A two-helix minibinder on the open face of LolA

The surface to be covered is a broad, curved sheet of β-strands, rich in greasy and aromatic side chains and edged with charged and polar residues. It belongs to the outer membrane lipoprotein carrier protein LolA, from Bacteroidota bacterium, a protein that ferries lipoproteins across the periplasm. The binder is a 63-residue minibinder that lays two helices, joined by a short loop, across this face. Whether a mutant binds better or worse is a computed estimate drawn from predicted interfaces, as are the structures themselves; nothing here has been measured.

Target sequence: MKKKLITILFLATTLVGYSQKGPKAKSILDKVSSKTKSYKTIKSNFSYNMENLQDGVNETFEGTVFVKGNKYKILLMGTETYSNGKNRWVYMPDEEEVNLYEVEKKDRKNKNQDDDVLSNPRDLFNIYNKGFKYKYISEVVEDGRKLYLIELVPRNKKKNFFKIKVKIDKAKYQLYSIKYFSKDGNRYTIKIKNFKPNVKMQDDMFTFDTKAHPDVEVVDMRE

Starting binder sequence: MKRRREEKIFKAAESFFESMPDFMEALREIFGPNNQLYIFLSALFYSLYDVLERFFYRYRRRR

Predicted starting complex, target first:
Amino acid sequence: MKKKLITILFLATTLVGYSQKGPKAKSILDKVSSKTKSYKTIKSNFSYNMENLQDGVNETFEGTVFVKGNKYKILLMGTETYSNGKNRWVYMPDEEEVNLYEVEKKDRKNKNQDDDVLSNPRDLFNIYNKGFKYKYISEVVEDGRKLYLIELVPRNKKKNFFKIKVKIDKAKYQLYSIKYFSKDGNRYTIKIKNFKPNVKMQDDMFTFDTKAHPDVEVVDMRE
Amino acid sequence: MKRRREEKIFKAAESFFESMPDFMEALREIFGPNNQLYIFLSALFYSLYDVLERFFYRYRRRR
Repeated sequence: MKKKLITILFLATTLVGYSQKGPKAKSILDKVSSKTKSYKTIKSNFSYNMENLQDGVNETFEGTVFVKGNKYKILLMGTETYSNGKNRWVYMPDEEEVNLYEVEKKDRKNKNQDDDVLSNPRDLFNIYNKGFKYKYISEVVEDGRKLYLIELVPRNKKKNFFKIKVKIDKAKYQLYSIKYFSKDGNRYTIKIKNFKPNVKMQDDMFTFDTKAHPDVEVVDMRE
Repeated sequence: MKRRREEKIFKAAESFFESMPDFMEALREIFGPNNQLYIFLSALFYSLYDVLERFFYRYRRRR
């Protein structure tokens, strides 16, 4: 009698824990999304890691990102990228060159669902994008921080990857890292560092000022 | 001489470029297209693409 009661309680506890993996992951990510939706600006450092243990690849690059609305500035590997929403400049100081591109919906149409959603507002209310199964895995501790560990598994098994790991700072509901697990053995990690929302930023910082750089050649790549 | 290691690094970088659409699909589903964090990560990924493609193309041509 007592062993049967313990077994029933154990099974009930296990079923509840298993059935909450998806909803808990979604709840955590929704809180992150809700919190970040209100930000006017973001300044953050980041690292990008490219790893393949079988091939002996382990390369890390660090940079800084500034965002205000649809404008951004990025410092990465000695390159400075600017976008004011209309134009994009890729400034290479060591080459004394800046490449100039036009930012259009055509470049964003490779993210066709983004463009479709923005171009057709009623679709915002009926989006049922379920390309992934969401699994809450555990809490972990990394660099003295308590993190939620969440996995996204693609429902389409023909994709070239089998999961994405997302780590969320538990105290702040803030993205800590994203890791992509390719079927070819490659692992790509973005780690967010020194995340500072709502820092004051002037709009002119998102434009490359050619008058301030008279020795820089402008290579106009716009059509 | 590190030619074989460099080739594996280039291969991993090329695979990243091919993987970017899947990565961006996931980020859009998680955060939505109008979220400042999605815009932040989108800008980050496209900048990585631009910088790494140019860096590795130039490096490859010298070999």

In the starting model, helix 1 of the binder runs past the target's Met50, Tyr180 and Tyr188. The binder's Phe16 and Phe23 face the sheet, while Arg5, Asp22 and Glu25 pair with charged target residues. Helix 2 sets Phe40, Leu44, Leu48 and Leu52 over the target's Ile42, Phe46, Val65, Leu76 and Ile190. Each mutant below is made from the best design so far, and its changes are kept only if it becomes the new best.

Mutant 1. The changes are arginine in place of Pro33, glycine in place of Asn35 and arginine in place of Tyr38, all in or near the loop. Predicted affinity falls sharply, and the starting design stays the best. Asn35 had hydrogen-bonded to the target's Ser33 and Thr36; glycine has no side chain to do so. The new arginines only graze the target's Asn110 and Asp115. The lost polar anchor probably contributes, though three changes came together.

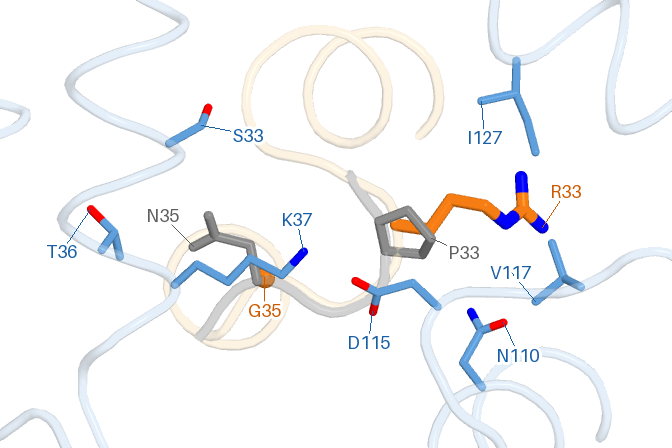
Close-up of arginine in place of Pro33 and glycine in place of Asn35, near the target's Ser33, Thr36, Asn110 and Asp115; the old side chains are gray, the new ones orange and the target's residues blue. These views use one predicted model apiece and draw its polar contacts as dashes; only those that persist from model to model count as bonds in the text.

Mutant 2. Glutamate takes the place of Arg5 and glycine the place of Arg28, both on helix 1. The pair is computed to be neutral, so neither change is kept. Arg5 had formed a salt bridge with the target's Glu59, which glutamate, carrying the same charge as Glu59, cannot do. Arg28 had only brushed the target's Asp115. The contacts don't show what offsets the lost salt bridge.

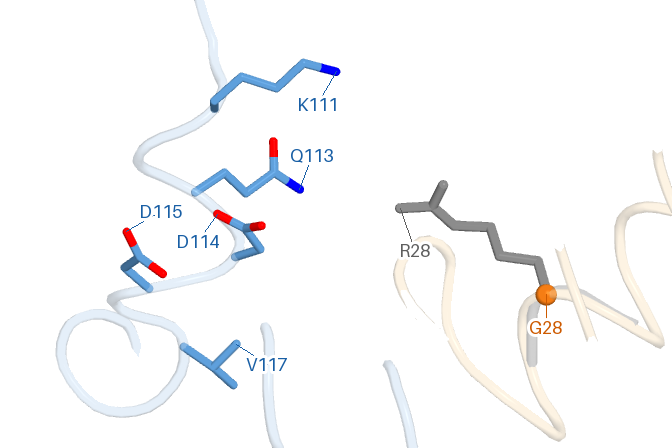
Close-up of glycine in place of Arg28, near the target's Lys111, Asp114 and Asp115.

Mutant 3. Here serine stands in place of Ala12, isoleucine in place of Glu29 and isoleucine in place of Leu44. Together they are predicted to strengthen binding, and all three are carried forward. Ser12 adds a hydrogen bond to the target's Asn186. Ile29 gives up Glu29's hydrogen bonds to the target's Gly131 and Tyr134 but rests on its Phe132, while Ile44 keeps the same three neighbors as leucine. The greasy contact at 29 may repay the lost polar ones, but the credit can't be divided.

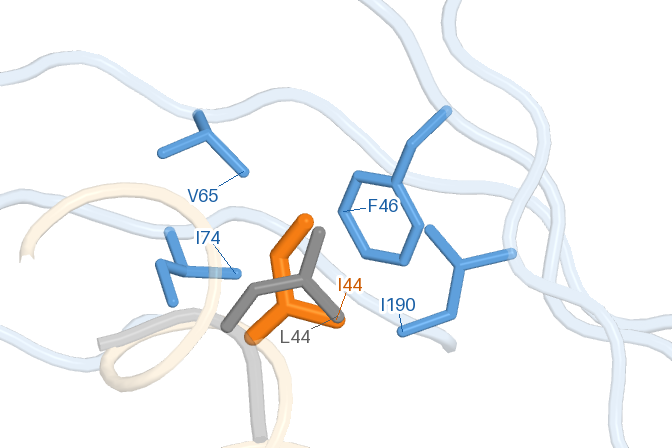
Close-up of isoleucine in place of Leu44, near the target's Phe46, Val65, Ile74 and Ile190.

Mutant 4. The changes are tyrosine in place of Arg5, tyrosine in place of Phe16 and methionine in place of Leu41. This combination is predicted to weaken binding, and the best design so far is unchanged. Tyr5 looks well placed, touching the target's Val57 and hydrogen-bonding to Asn58 and Glu59. Tyr16 keeps the contacts of phenylalanine with the target's Tyr48 and Tyr188, and Met41 swaps the target's Leu175 for Ile190. One possible cost is the polar hydroxyl at 16, which gains no recorded partner.

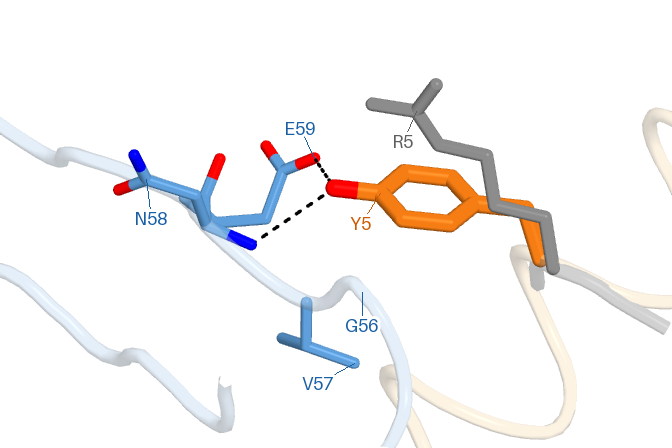
Close-up of tyrosine in place of Arg5, near the target's Val57, Asn58 and Glu59.

Mutant 5. Phenylalanine replaces Ser12, glutamine replaces Asn34 and isoleucine replaces Ala43. The complex is predicted to be strongly destabilized, so none of these is kept. Phe12 reaches the target's Tyr48, Met50, Glu59 and Phe61, but the hydrogen bond to Asn186 goes, and the binder's Lys8 and Ile9 lose their contacts with the target's Asp55, Val57 and Glu59. Phenylalanine is much bulkier than serine and may crowd its neighbors. Position 34 touches nothing in either form.

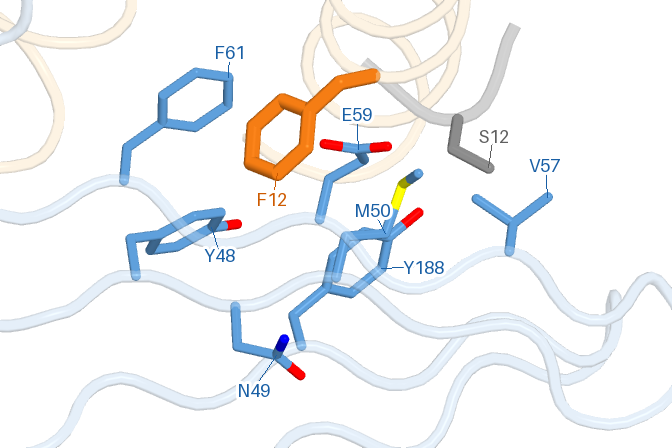
Close-up of phenylalanine in place of Ser12, near the target's Tyr48, Met50, Glu59 and Phe61.

Mutant 6. This one has lysine in place of Glu14, asparagine in place of Ser19 and glutamate in place of Tyr46. Predicted affinity holds level, and the best design so far stands. Asn19 adds a hydrogen bond to the target's Tyr180, and Glu46 one to its Tyr72, while Lys14 meets nothing. Against these gains, Asn35 loses a hydrogen bond to the target's Ser33, so the gains and losses may roughly cancel.

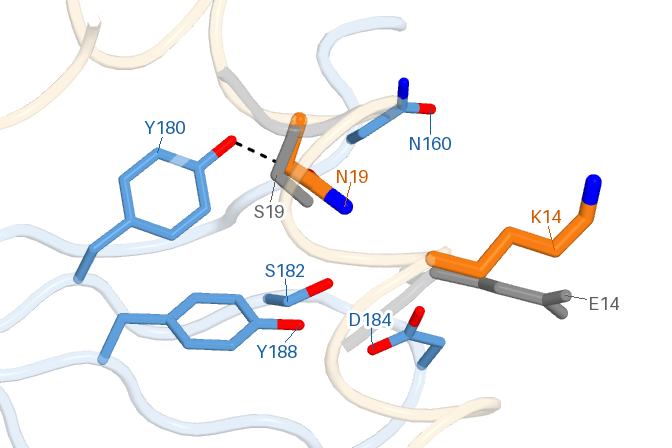
Close-up of asparagine in place of Ser19 and lysine in place of Glu14, near the target's Tyr180, Ser182 and Tyr188.

Mutant 7. Histidine goes in place of Phe31, tyrosine in place of Phe40 and methionine in place of Phe55. The set is computed to be unfavorable and is dropped. Tyr40 keeps all the greasy neighbors of Phe40 and even gains a hydrogen bond to the target's Ser44, and Met55 still meets its Met77. However, the whole binder shifts, and Ala13 and Ile30 lose their contacts with the target's Met50 and Leu29. A polar hydroxyl in so greasy a spot may be part of the cost.

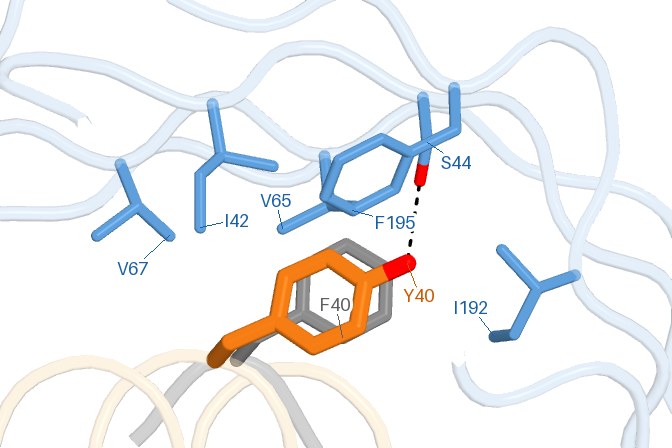
Close-up of tyrosine in place of Phe40, near the target's Ile42, Ser44, Val65, Val67 and Ile192.

Mutant 8. Two changes, phenylalanine in place of Lys8 and alanine in place of Ser47, are predicted to leave binding as it was. Neither is kept. Phe8 still lies against the target's Asp55, and Ala47 against its Ile74. With the contacts intact, the flat result is unsurprising.

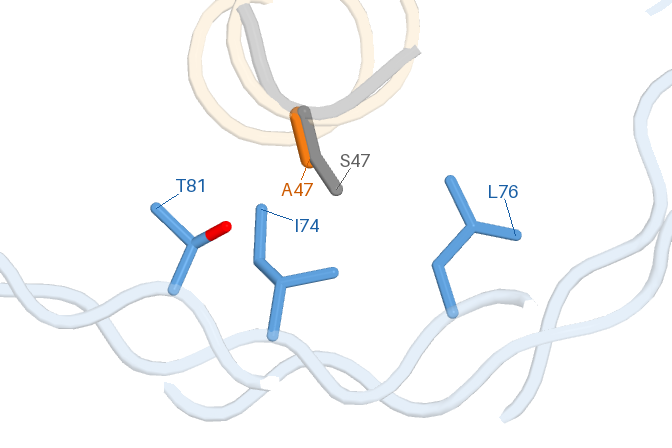
Close-up of alanine in place of Ser47, near the target's Ile74, Leu76 and Thr81.

Mutant 9. Phenylalanine in place of Ser19 is paired with isoleucine in place of Ser47. Binding is predicted to weaken greatly, and the best design so far remains. Both new side chains touch more of the target: Phe19 meets Asn160, Phe161, Ser182 and Tyr188, and Ile47 meets Ile74, Leu76 and Thr81. Meanwhile Ser12 and Ile29 let go of the target's Met50 and Phe132. Perhaps the added bulk disturbs the fit elsewhere.

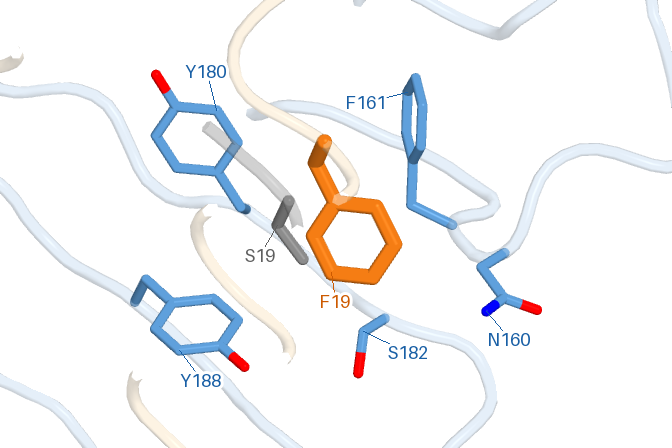
Close-up of phenylalanine in place of Ser19, near the target's Asn160, Phe161, Ser182 and Tyr188.

Mutant 10. Asparagine is placed at Gln36 and lysine at Ser47. Predicted affinity falls, and both changes are discarded. Gln36 had rested on the target's Tyr39 and Gly69; the shorter asparagine keeps only a hydrogen bond, now to the backbone of Tyr39. Lys47 gains hydrogen bonds to the target's Thr79 and Thr81, which evidently don't make up the difference. Asparagine's shorter reach is a plausible cause.

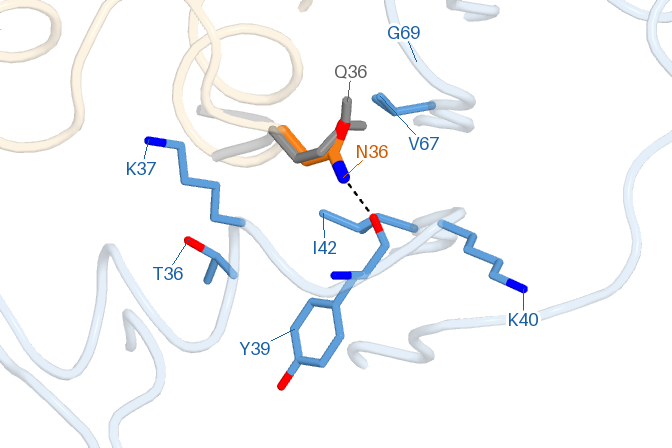
Close-up of asparagine in place of Gln36, near the target's Tyr39, Ile42, Val67 and Gly69.

Mutant 11. Alanine in place of Asn34 comes with glutamate in place of Gln36. The pair is predicted to destabilize the complex and is not kept. Glu36 loses the hydrogen bond to the target's Gly69 and only skims Thr36, Lys37, Tyr39 and Ile42. Asn35 also lets go of the target's Thr36. A negative charge probably suits this partly greasy patch poorly.

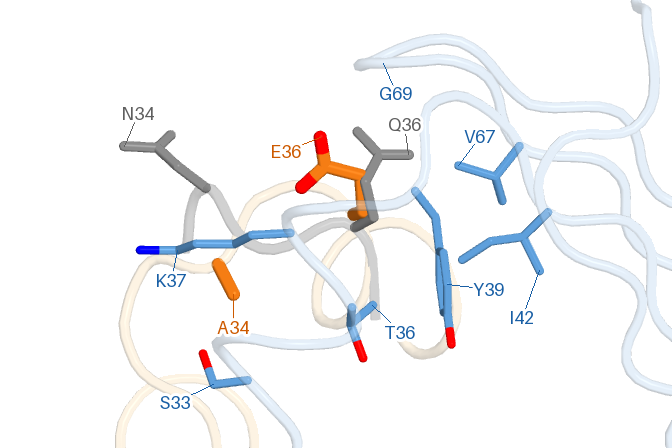
Close-up of glutamate in place of Gln36 and alanine in place of Asn34, near the target's Thr36, Lys37, Tyr39 and Ile42.

Mutant 12. Leucine stands in place of Phe16, tyrosine in place of Ser19 and alanine in place of Val51. These are computed to be unfavorable together, so the best design so far holds. Leu16 no longer reaches the target's Tyr48, and Ala51 gives up Leu76 and Thr79. Tyr19 does gain a hydrogen bond to the target's Asp184. Two smaller side chains covering less of the greasy surface may explain the drop.

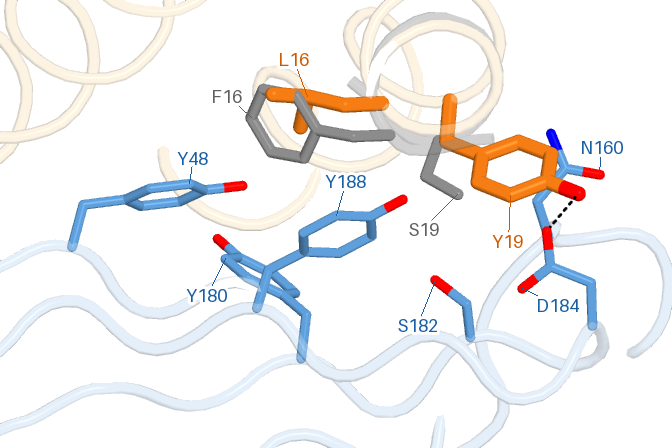
Close-up of tyrosine in place of Ser19 and leucine in place of Phe16, near the target's Tyr48, Asp184 and Tyr188.

Mutant 13. Proline replaces Ser19, tyrosine replaces Phe23 and alanine replaces Glu25. Predicted affinity drops steeply, and nothing is carried forward. Pro19 loses the target's Tyr180, and Ala25 cannot form Glu25's salt bridge with Lys159. Tyr23 trades the target's Ile178 for Phe161. Proline inside a helix tends to disrupt it, a likely but unproven cause here.

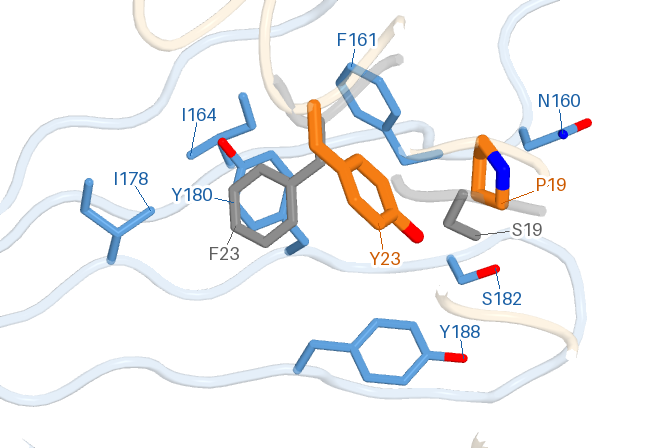
Close-up of tyrosine in place of Phe23 and proline in place of Ser19, near the target's Phe161, Ile178 and Tyr180.

Mutant 14. With isoleucine in place of Glu18 and valine in place of Ile44, binding is predicted to stay about the same, and the changes are not kept. Val44 still meets the target's Phe46 but loses Val65 and Ile190, while Ile18 merely grazes Asn160. The contacts alone would suggest a loss, and they don't explain why none appears.

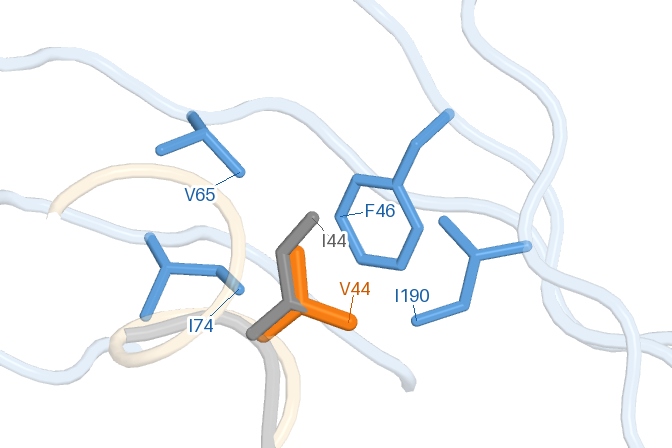
Close-up of valine in place of Ile44, near the target's Phe46, Val65 and Ile190.

Mutant 15. Phenylalanine in place of Ala13 joins tryptophan in place of Ile44 and tryptophan in place of Asp50. The trio is predicted to weaken binding severely and is rejected. Trp44 gains the target's Tyr48 and Leu76 but loses Val65. Trp50 lies against the target's Arg88, where Asp50 had made a salt bridge. Added bulk and the lost charge pair could each contribute.

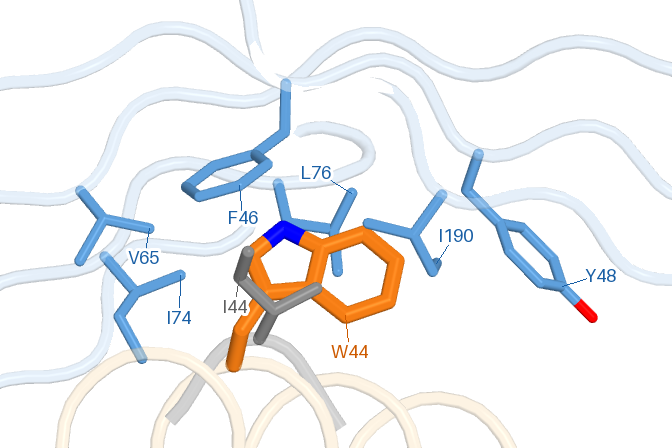
Close-up of tryptophan in place of Ile44, near the target's Phe46, Tyr48, Leu76 and Ile190.

Mutant 16. Tyrosine in place of Phe23 is combined with methionine in place of Gln36. The pair is predicted to stabilize the complex, and both changes are carried forward. Met36 gives up the hydrogen bond to the target's Gly69 but spreads over Tyr39, Thr41, Ile42, Val67 and Gly69. Tyr23 leaves the target's Ile178 for Phe161 and Tyr188, and its backbone hydrogen-bonds to Tyr180. The wider greasy contact at 36 is a reasonable explanation, though the two changes were not separated.

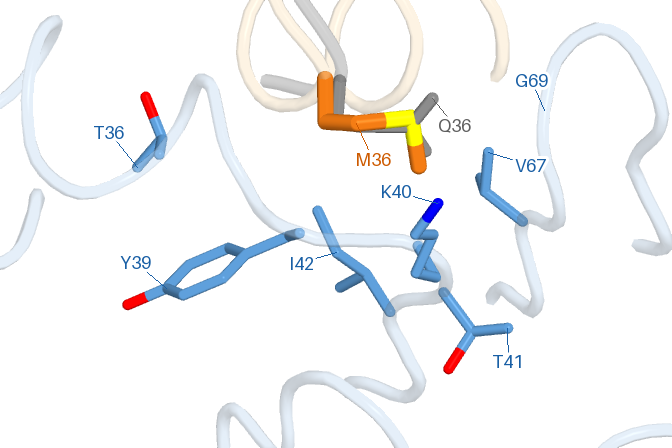
Close-up of methionine in place of Gln36, near the target's Tyr39, Thr41, Ile42 and Val67.

Mutant 17. Glutamate replaces Ser15, methionine replaces Phe40 and phenylalanine replaces Leu52. Predicted affinity is essentially unchanged, so the best design so far stays. Glu15 sits near the like-charged Asp184 of the target but hydrogen-bonds to Asn160, Ser182 and Tyr188. Met40 keeps most of Phe40's greasy neighbors, and Phe52 keeps all of Leu52's. Similar greasy cover fits the level result.

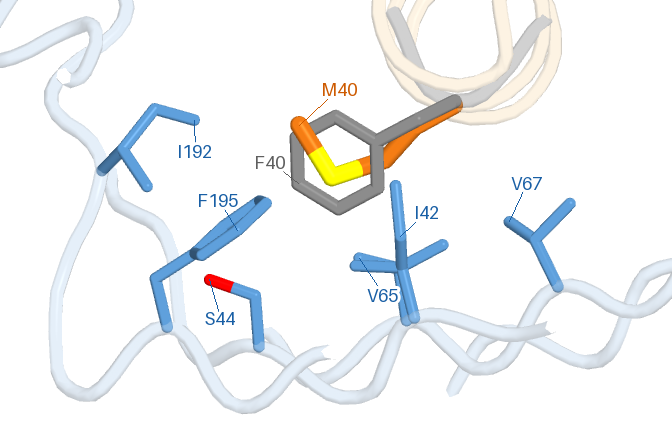
Close-up of methionine in place of Phe40, near the target's Ile42, Val65, Val67 and Ile192.

The overall best is therefore mutant 16, which carries five changes from the start: Ser12, Tyr23, Ile29, Met36 and Ile44.

Final binder sequence: MKRRREEKIFKSAESFFESMPDYMEALRIIFGPNNMLYIFLSAIFYSLYDVLERFFYRYRRRR

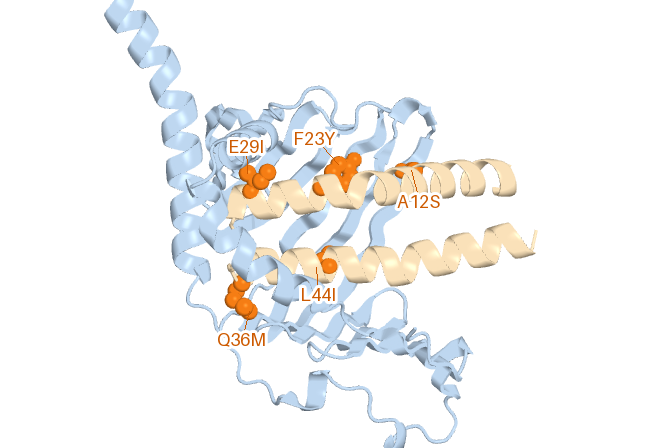
The whole final complex, with the target pale blue, the binder pale orange and the side chains that differ from the start shown as orange spheres.

What this target wants from a binder

The predictions favor a greasy ridge on helix 2. Position 36 does best with a long, uncharged, greasy side chain: methionine came with a gain, asparagine and glutamate with losses. Position 40 wants greasy cover over the target's Ile42, Val65 and Val67; phenylalanine serves, methionine appears tolerated, and tyrosine came with a loss. Position 44 suits a mid-sized aliphatic such as isoleucine, while tryptophan appeared in a much weaker mutant.

On helix 1, phenylalanine at 16 is worth keeping against the target's Tyr48 and Tyr188, since tyrosine and leucine both came with losses. Small side chains look safer at 12 and 19, where bulky ones accompanied losses. Tyrosine at 23 appears in both a strong loss and a gain, so its partners matter. In the loop, Asn35 is a sensible polar anchor for the target's Ser33 and Thr36.

The predictions also warn against counting contacts: several mutants gained them and still fell. The salt bridge from Arg5 to the target's Glu59 looks dispensable, whereas the one from Asp50 to Arg88 is prudent to keep. Because most changes came in groups, these lessons are leads to test one change at a time.